# A nanobody against a polyhydroxyalkanoic acid system protein

A glutamate stands out at this binding site, a charged side chain on a β-strand with valine, leucine and isoleucine for neighbours. It belongs to the target, a polyhydroxyalkanoic acid system protein from Pseudomonadota. All structures and binding changes here are a computational model's predictions, not measurements.

Target sequence: MADLHILREHSLGFAAARKIAFQWAEQAEQDFDMECTYVEGEGLDEVIFKRSGVSGMLQVSDSKFELSAKLGFLLGAFKDKIEAEIVKNLDQLLKPKAAAKAGAKKK

Starting nanobody: EVQLVESGGGLVQAGGSLRLSCAASGSILSNGFHGWYRQAPGKQRVVVASITDYGEGLYSNSVKGRFTISRDNAKNTVYLQMNSLKPEDTAVYYCWLIADDGQHYWGQGTQVTVSS

Co-folded model of the target and the binder:
Amino acid sequence: MADLHILREHSLGFAAARKIAFQWAEQAEQDFDMECTYVEGEGLDEVIFKRSGVSGMLQVSDSKFELSAKLGFLLGAFKDKIEAEIVKNLDQLLKPKAAAKAGAKKK
Amino acid sequence: EVQLVESGGGLVQAGGSLRLSCAASGSILSNGFHGWYRQAPGKQRVVVASITDYGEGLYSNSVKGRFTISRDNAKNTVYLQMNSLKPEDTAVYYCWLIADDGQHYWGQGTQVTVSS
Repeated sequence: MADLHILREHSLGFAAARKIAFQWAEQAEQDFDMECTYVEGEGLDEVIFKRSGVSGMLQVSDSKFELSAKLGFLLGAFKDKIEAEIVKNLDQLLKPKAAAKAGAKKK
Repeated sequence: EVQLVESGGGLVQAGGSLRLSCAASGSILSNGFHGWYRQAPGKQRVVVASITDYGEGLYSNSVKGRFTISRDNAKNTVYLQMNSLKPEDTAVYYCWLIADDGQHYWGQGTQVTVSS
């Protein structure tokens, strides 16, 4: 069972979305010592990530980001910290810029 | 240690079908993360399909509507049903999984050749 499952829909277009997924992978390598493998496809890219105690993938398409991770063999507050940072990093990358948001219409 | 054995590849005419199997030994496939990637000669390995713990299958655009990923936890096996095959589908197909211990495993690959 995945301990963490995040689904975020988007209308950014695939080119912009894959840049975000790549940035996420770079941040995961830097911030969490993750080993990330970026695999491209046609309209679907995947980041496969792992480290001791964490494994999962981030999938990005033209309409959504989907992250699934297993954290079940991390212990105590370390597990909570890693989970919180994964969620925070993904959500921060998916947020539109505050100033640019003034021109966007909600649907 | 988990070992992955792909099977079901081979030579098929365009428009035909194949079903790839990826059997895992030495571990339990408890709704883990599974996928199929392929590598054509001289190209990089690319995403074909994947399935998560929550059972959602995702597909590259080139295979949507033609390929279906599935799993049978009782047999520790993941499948890729490939219909309406095209010469462009010719590649070595690799399965992978993330086991319950958090480790990533790759199969050795199975050749699929689609003739026109």

Numbering runs sequentially along each chain and follows no antibody scheme. The glutamate is target Glu46, and it accepts hydrogen bonds from binder Tyr37 in the framework and Ser50 in CDR2. Each round mutates the incumbent, the best design so far, and is compared with it. Mutated residues always belong to the binder, and the residues they contact belong to the target.

## Round 1: S50R/D100F

Ser50 hydrogen-bonds to target Glu46, and Asp100 in CDR3 forms a salt bridge with target Lys70. The variant is predicted to bind far more weakly. The model cannot place it reliably, so its contacts are unknown. Arginine may be too bulky for the serine's place, and phenylalanine cannot pair with a charge.

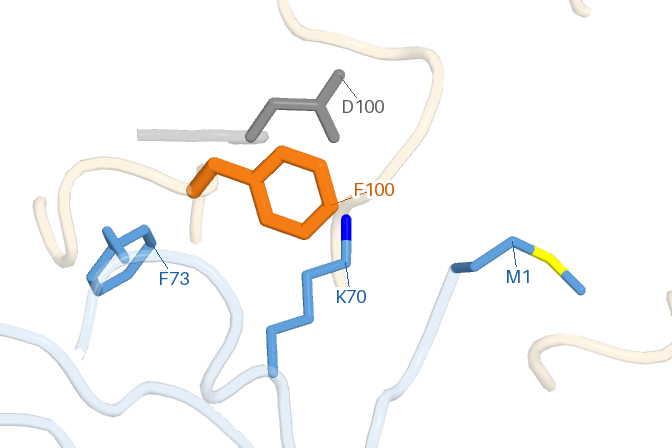
D100F near target Met1, Lys70 and Phe73, with the variant laid onto the earlier pose (old side chain gray, new orange, target blue). In every panel, a dashed line is a polar contact in that particular model; the text goes by what most predictions agree on, which may be fewer bonds.

## Round 2: S50E/L58I

Ser50 changes along with CDR2's Leu58, which rests against target Leu44 and Gln59. This pair comes out behind in the prediction. Again the pose is uncertain, although a glutamate beside target Glu46 would plausibly be repelled.

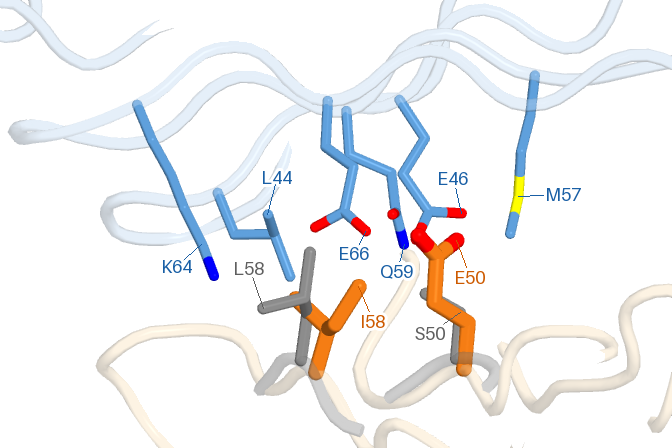
S50E/L58I laid onto the earlier pose, near target Leu44, Glu46 and Gln59.

## Round 3: G32F/Y54E

Gly32 in CDR1 only grazes target Lys70. Tyr54 in CDR2 contacts Ala2 and His5 and hydrogen-bonds to the Ala2 backbone. Predicted binding is tighter, and this design becomes the incumbent. Phe32 lies against Ala69 and Lys70, while Glu54 merely brushes His5. The new ring probably covers surface that glycine left bare, though the two mutations cannot be separated.

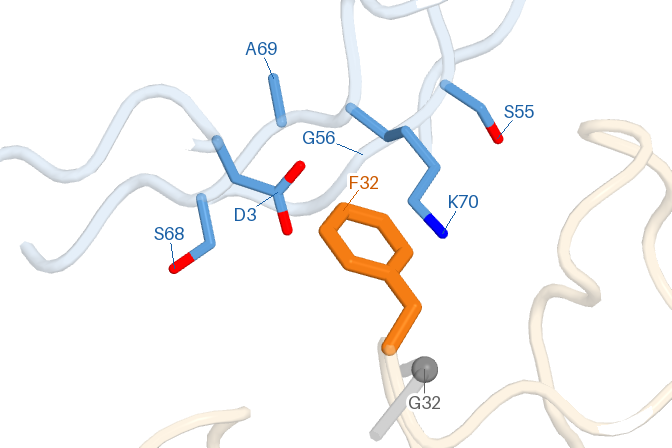
G32F among target Ser68, Ala69 and Lys70.

## Round 4: L29A/I98L/H104L

Leu29 in CDR1 has no lasting target contact. In CDR3, Ile98 touches target Gly56, while His104 touches Lys50 and hydrogen-bonds to Ser55. The trio comes out ahead in the prediction and is carried forward. Both new leucines reach Ile48, Leu98 keeps Gly56, and Ala29 stays out of contact. A hydrophobic cluster around Ile48 may outweigh the lost hydrogen bond.

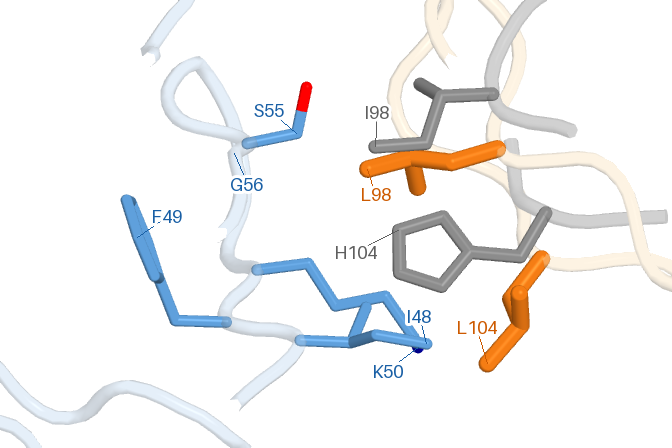
H104L and I98L near target Ile48, Lys50 and Gly56.

## Round 5: F33L/L58D

Phe33 in CDR1 covers target Met57 and Ser68, and Leu58 meets Gln59. By the model, the variant is less likely to bind. Leu33 trades Ser68 for Gly56, Asp58 still meets Gln59, and Leu98 loses Ile48. A flat ring may cover these strands better, or the added charge may be unwelcome.

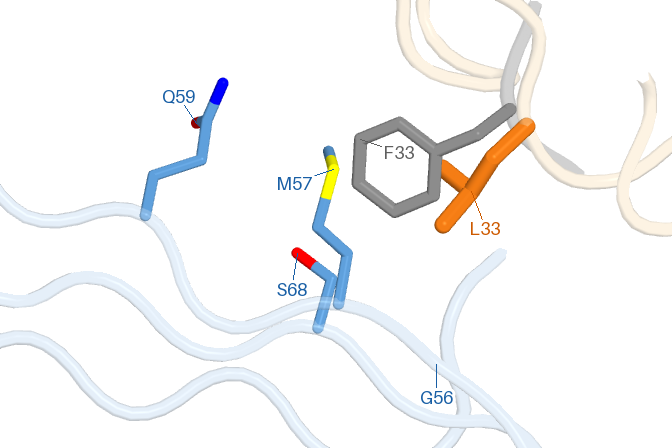
F33L beside target Gly56, Met57 and Ser68.

## Round 6: F32P/E54D

In the incumbent, Phe32 spans target Ala2, Gly56, Ser68, Ala69 and Lys70, while Glu54 skims His5. The model predicts weaker binding. Pro32 reaches only Met1 and Ala2, and Asp54 has no stable partner. Losing the ring's hold on the strands is the likelier cause.

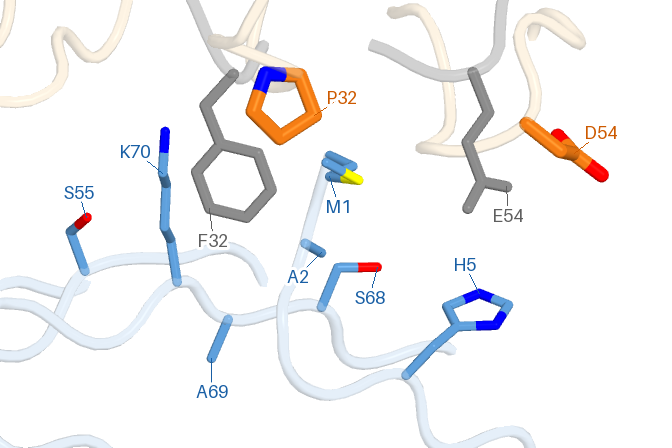
F32P/E54D with target Met1, Ala2, His5 and Lys70.

## Round 7: F32I/E56I

Phe32 gives up its ring on that same patch, and CDR2's Glu56 gives up a negative charge close to target Glu66. The result falls behind in the prediction. Ile32 keeps only Ala2 and Lys70, and Ile56 finds no partner. Any relief of repulsion seems too small to offset the reduced coverage.

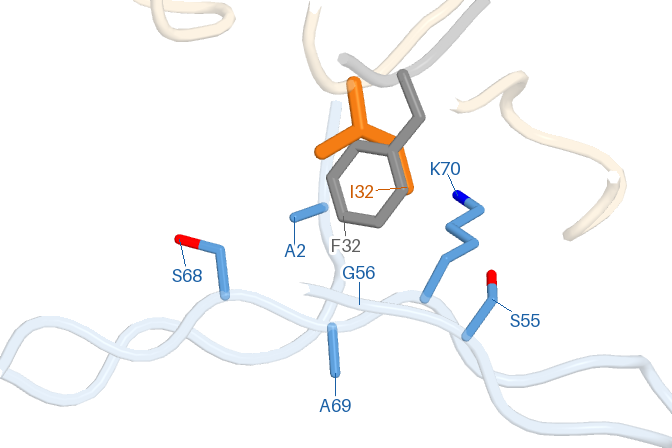
F32I near target Ala2, Ser68, Ala69 and Lys70.

## Round 8: F32Y/S50L/Y59H

Besides Phe32, this round changes Ser50, now hydrogen-bonded to target Glu46 and Gln59, and CDR2's Tyr59, which grazes Leu44. Predicted binding weakens sharply. Tyr32 retains only Lys70, and His59 still grazes Leu44. Leu50 presses against Leu44, Glu46 and Gln59, and probably covers polar groups whose hydrogen bonds it cannot satisfy.

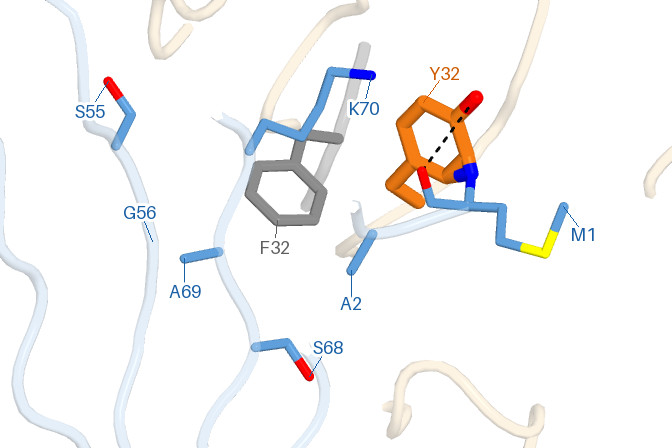
F32Y near target Ala2, Ala69 and Lys70.

## Round 9: F32E/D100Y/L104E

Phe32 and Asp100 both contact target Lys70, the latter through a salt bridge, and Leu104 sits on Ile48. The model rates this variant much less likely to bind. No dependable pose emerges, but replacing hydrophobic contacts with charges while removing a salt bridge could well undo the interface.

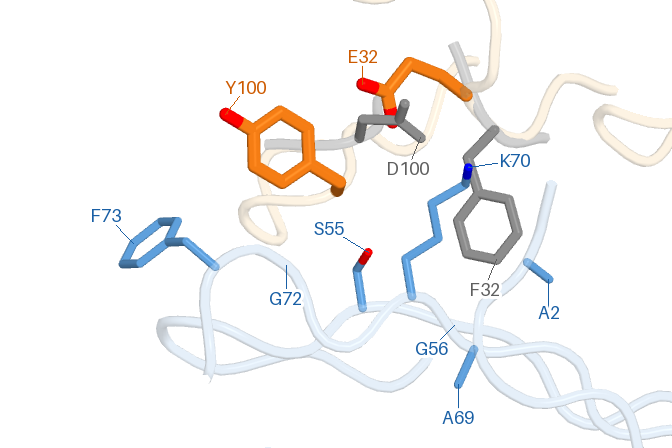
F32E and D100Y near target Ala69, Lys70 and Phe73.

## Round 10: L58F/L98V/D100E

Leu58 touches target Gln59, Leu98 touches Ile48 and Gly56, and Asp100 pairs with Lys70. The combination lands far behind in the prediction. Phe58 adds a contact with Glu66, but Val98 only brushes Ser55 and Glu100 only brushes Met1. CDR3 appears to lose both its grip on Ile48 through position 98 and its salt bridge.

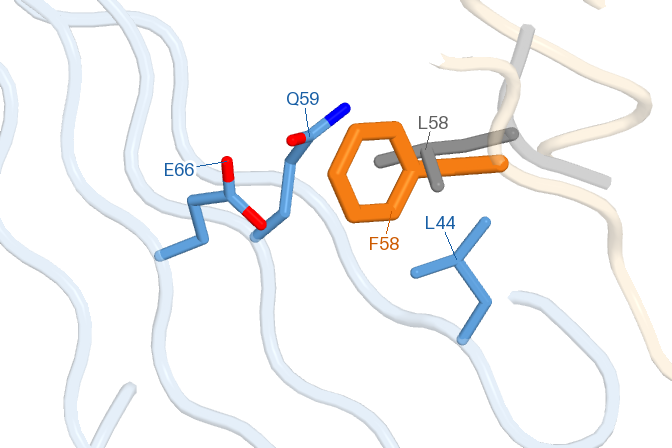
L58F near target Leu44, Gln59 and Glu66.

## Round 11: F32H/D53E/D100E

Phe32 and Asp100 flank target Lys70, and Asp53 in CDR2 leans on Met1. The variant is predicted to bind more weakly. His32 touches Lys70 and hydrogen-bonds to Ser55. Glu53 bonds to the Met1 backbone and takes over the Lys70 salt bridge, which Glu100 lacks. These polar gains apparently fail to replace the broad phenylalanine contact.

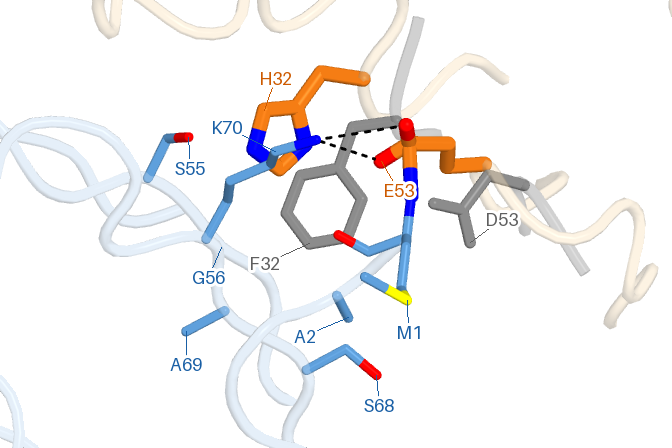
F32H and D53E with target Met1, Ser55 and Lys70.

## Round 12: F33W/D100I/G102Q

Phe33 lies over target Met57 and Ser68, Asp100 pairs with Lys70, and CDR3's Gly102 skims Lys50 and Ser55. Binding is less likely, by the model. Trp33 keeps the same partners and Gln102 reaches Gly53 and Ser55, but Ile100 contacts nothing consistently. The missing salt bridge is the most evident loss.

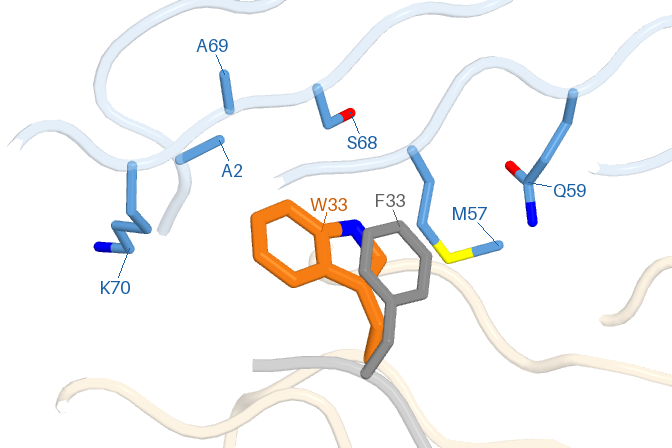
F33W beside target Met57 and Ser68.

## Round 13: E56H/G102Q

Glu56 sits near the like-charged target Glu66, and Gly102 lies lightly by Lys50 and Ser55. The prediction is essentially unchanged, so the incumbent stays. His56 has no steady partner, while Gln102 meets Gly53, Val54 and Ser55. Extra contact need not help, and Gln102 now looks an unlikely culprit in round 12.

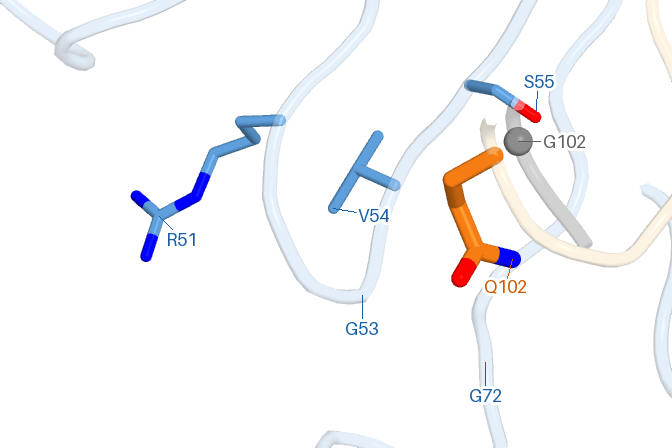
G102Q along target Gly53, Val54 and Ser55.

## Round 14: F32Y/F33L

Both CDR1 rings change: Phe32 on the patch around target Ala69, and Phe33 on Met57 and Ser68. This design comes out behind in the prediction. Leu33 keeps those partners, but Tyr32 touches Met1, Ala2 and Lys70, leaving Gly56, Ser68 and Ala69. As in round 8, the added hydroxyl may keep the ring from seating.

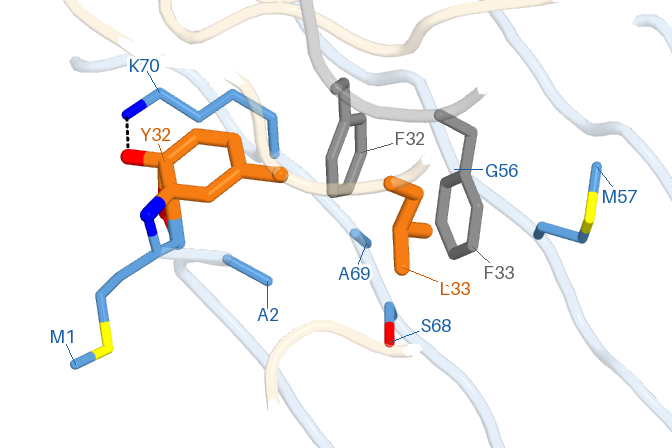
F32Y/F33L with target Ala2, Met57, Ser68 and Lys70.

## Round 15: F32I/D53L

Phe32 covers its patch beside target Lys70, and Asp53 touches Met1. Weaker binding is predicted. Ile32 loses steady contact, Leu53 moves against Ala2 and Lys70, and binder Asp100 loses its salt bridge. The lysine seems better served by a ring and a nearby acid than by aliphatic groups.

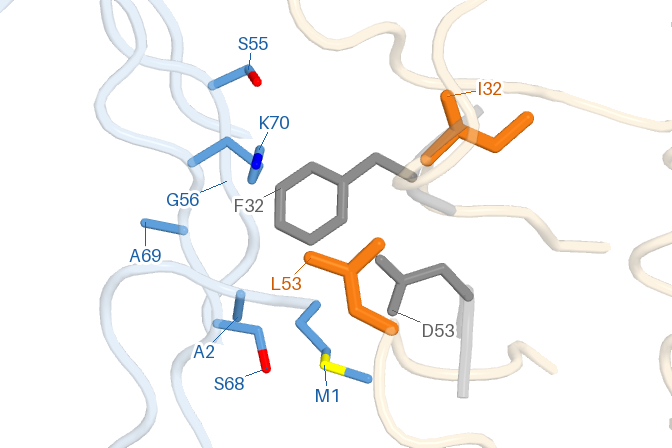
F32I/D53L near target Met1, Ala2 and Lys70.

## Round 16: E54I/Y59R

Glu54 and Tyr59 make only glancing contacts, with target His5 and Leu44 respectively. The variant is predicted to bind much more weakly. Yet Ile54 settles against His5, and Arg59 forms a salt bridge with Glu66. Binder Asn61 and Ser62 stop resting on target Glu42, which hints at a shifted pose, but the contacts do not explain so large a drop.

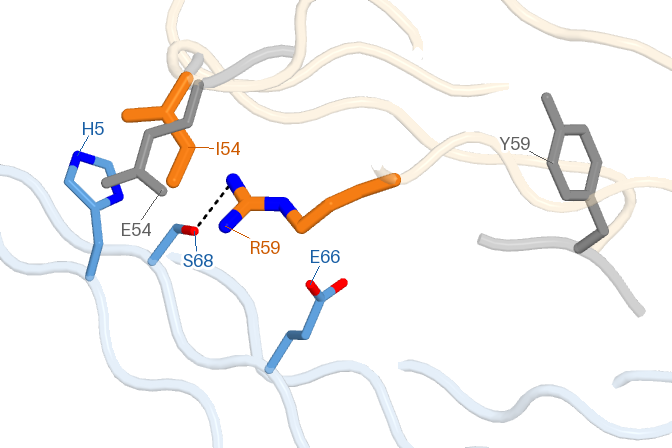
Y59R and E54I with target His5, Glu66 and Ser68, the old binder laid onto the new pose.

## Round 17: A99Y/D100E

Ala99 in CDR3 has no regular partner, and Asp100 pairs with target Lys70. The two designs come out about level in the prediction, and the incumbent remains. Tyr99 just grazes Ser55, and Glu100 preserves the salt bridge. Either acid can apparently serve, so D100E alone is unlikely to explain rounds 10 and 11.

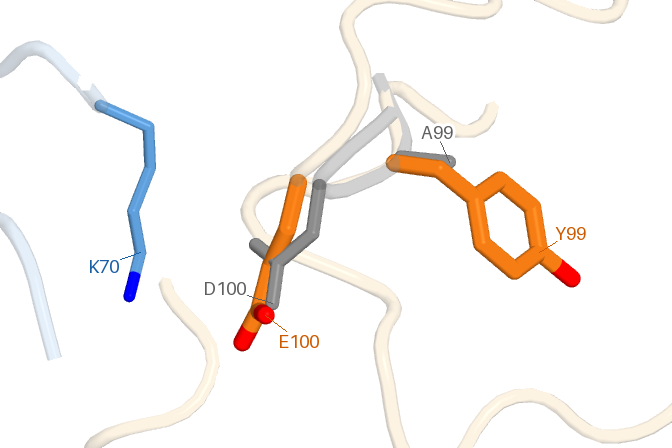
D100E and A99Y with target Lys70.

## Round 18: L104A

Leu104 rests on target Ile48. Shortening it makes binding far less likely, by the model. Ala104 scarcely reaches Ile48, and binder Leu98 loses that contact too. Since this mutation comes alone, the drop belongs to position 104, whose leucine probably holds the hydrophobic cluster together.

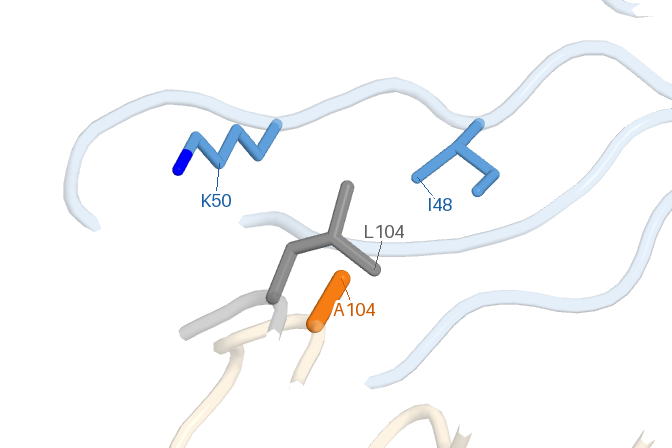
L104A beside target Ile48 and Lys50.

## Round 19: L58S

Leu58 lies against target Gln59. The variant is predicted to bind more tightly and becomes the incumbent. Ser58 hydrogen-bonds to Gln59, and elsewhere binder Asp53 gains a salt bridge with Lys70. A small, neutral hydroxyl seems to suit this polar spot. Isoleucine, aspartate and phenylalanine all appeared in losing variants, though always alongside other mutations.

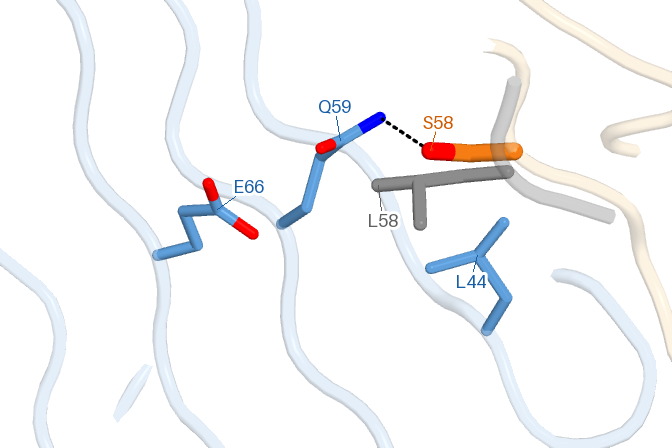
L58S near target Leu44, Gln59 and Glu66.

## The best design and what this target favors

The best design carries L29A/G32F/Y54E/L58S/I98L/H104L. It comes out far ahead of the start in the prediction, with a confidently modelled interface.

Best nanobody: EVQLVESGGGLVQAGGSLRLSCAASGSIASNFFHGWYRQAPGKQRVVVASITDEGEGSYSNSVKGRFTISRDNAKNTVYLQMNSLKPEDTAVYYCWLLADDGQLYWGQGTQVTVSS

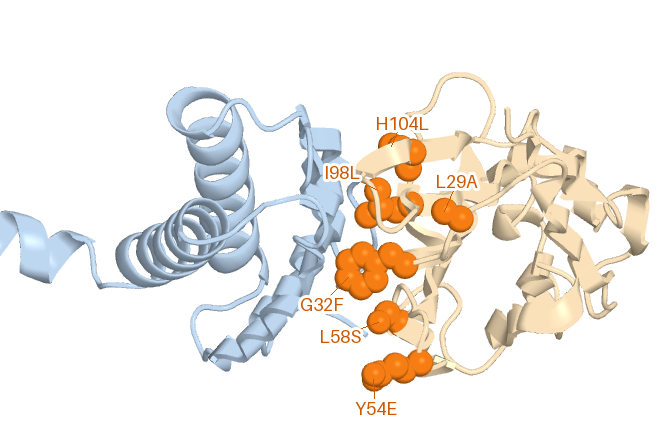
The final complex, with the target pale blue, the binder pale orange and side chains that differ from the start as orange spheres.

The predictions favor hydrophobic cover for the target's strands. Binder Leu104, the one such residue tested alone, joins Leu98 and Trp96 around target Ile48. Phe32 spreads across Ala2, Ser55, Ser68, Ala69 and Lys70, while Phe33 covers Met57 and Ser68. Every variant that replaces either phenylalanine falls behind, although each carries more than one mutation.

The polar parts of the site favor matched partners: serines at binder positions 50 and 58 for target Glu46 and Gln59, and an acid at 100 for Lys70, supported by Asp53. Framework Tyr37 also bonds to Glu46, and Val47 and Asn61 make backbone hydrogen bonds to target Glu40 and Glu42, though none of these framework residues was varied.

The predictions argue against shrinking the leucines at 98 and 104, putting bulk or charge at 50, and replacing the acid at 100 with a hydrophobic residue. New contacts at the rim, even a salt bridge, do not reliably improve predicted binding.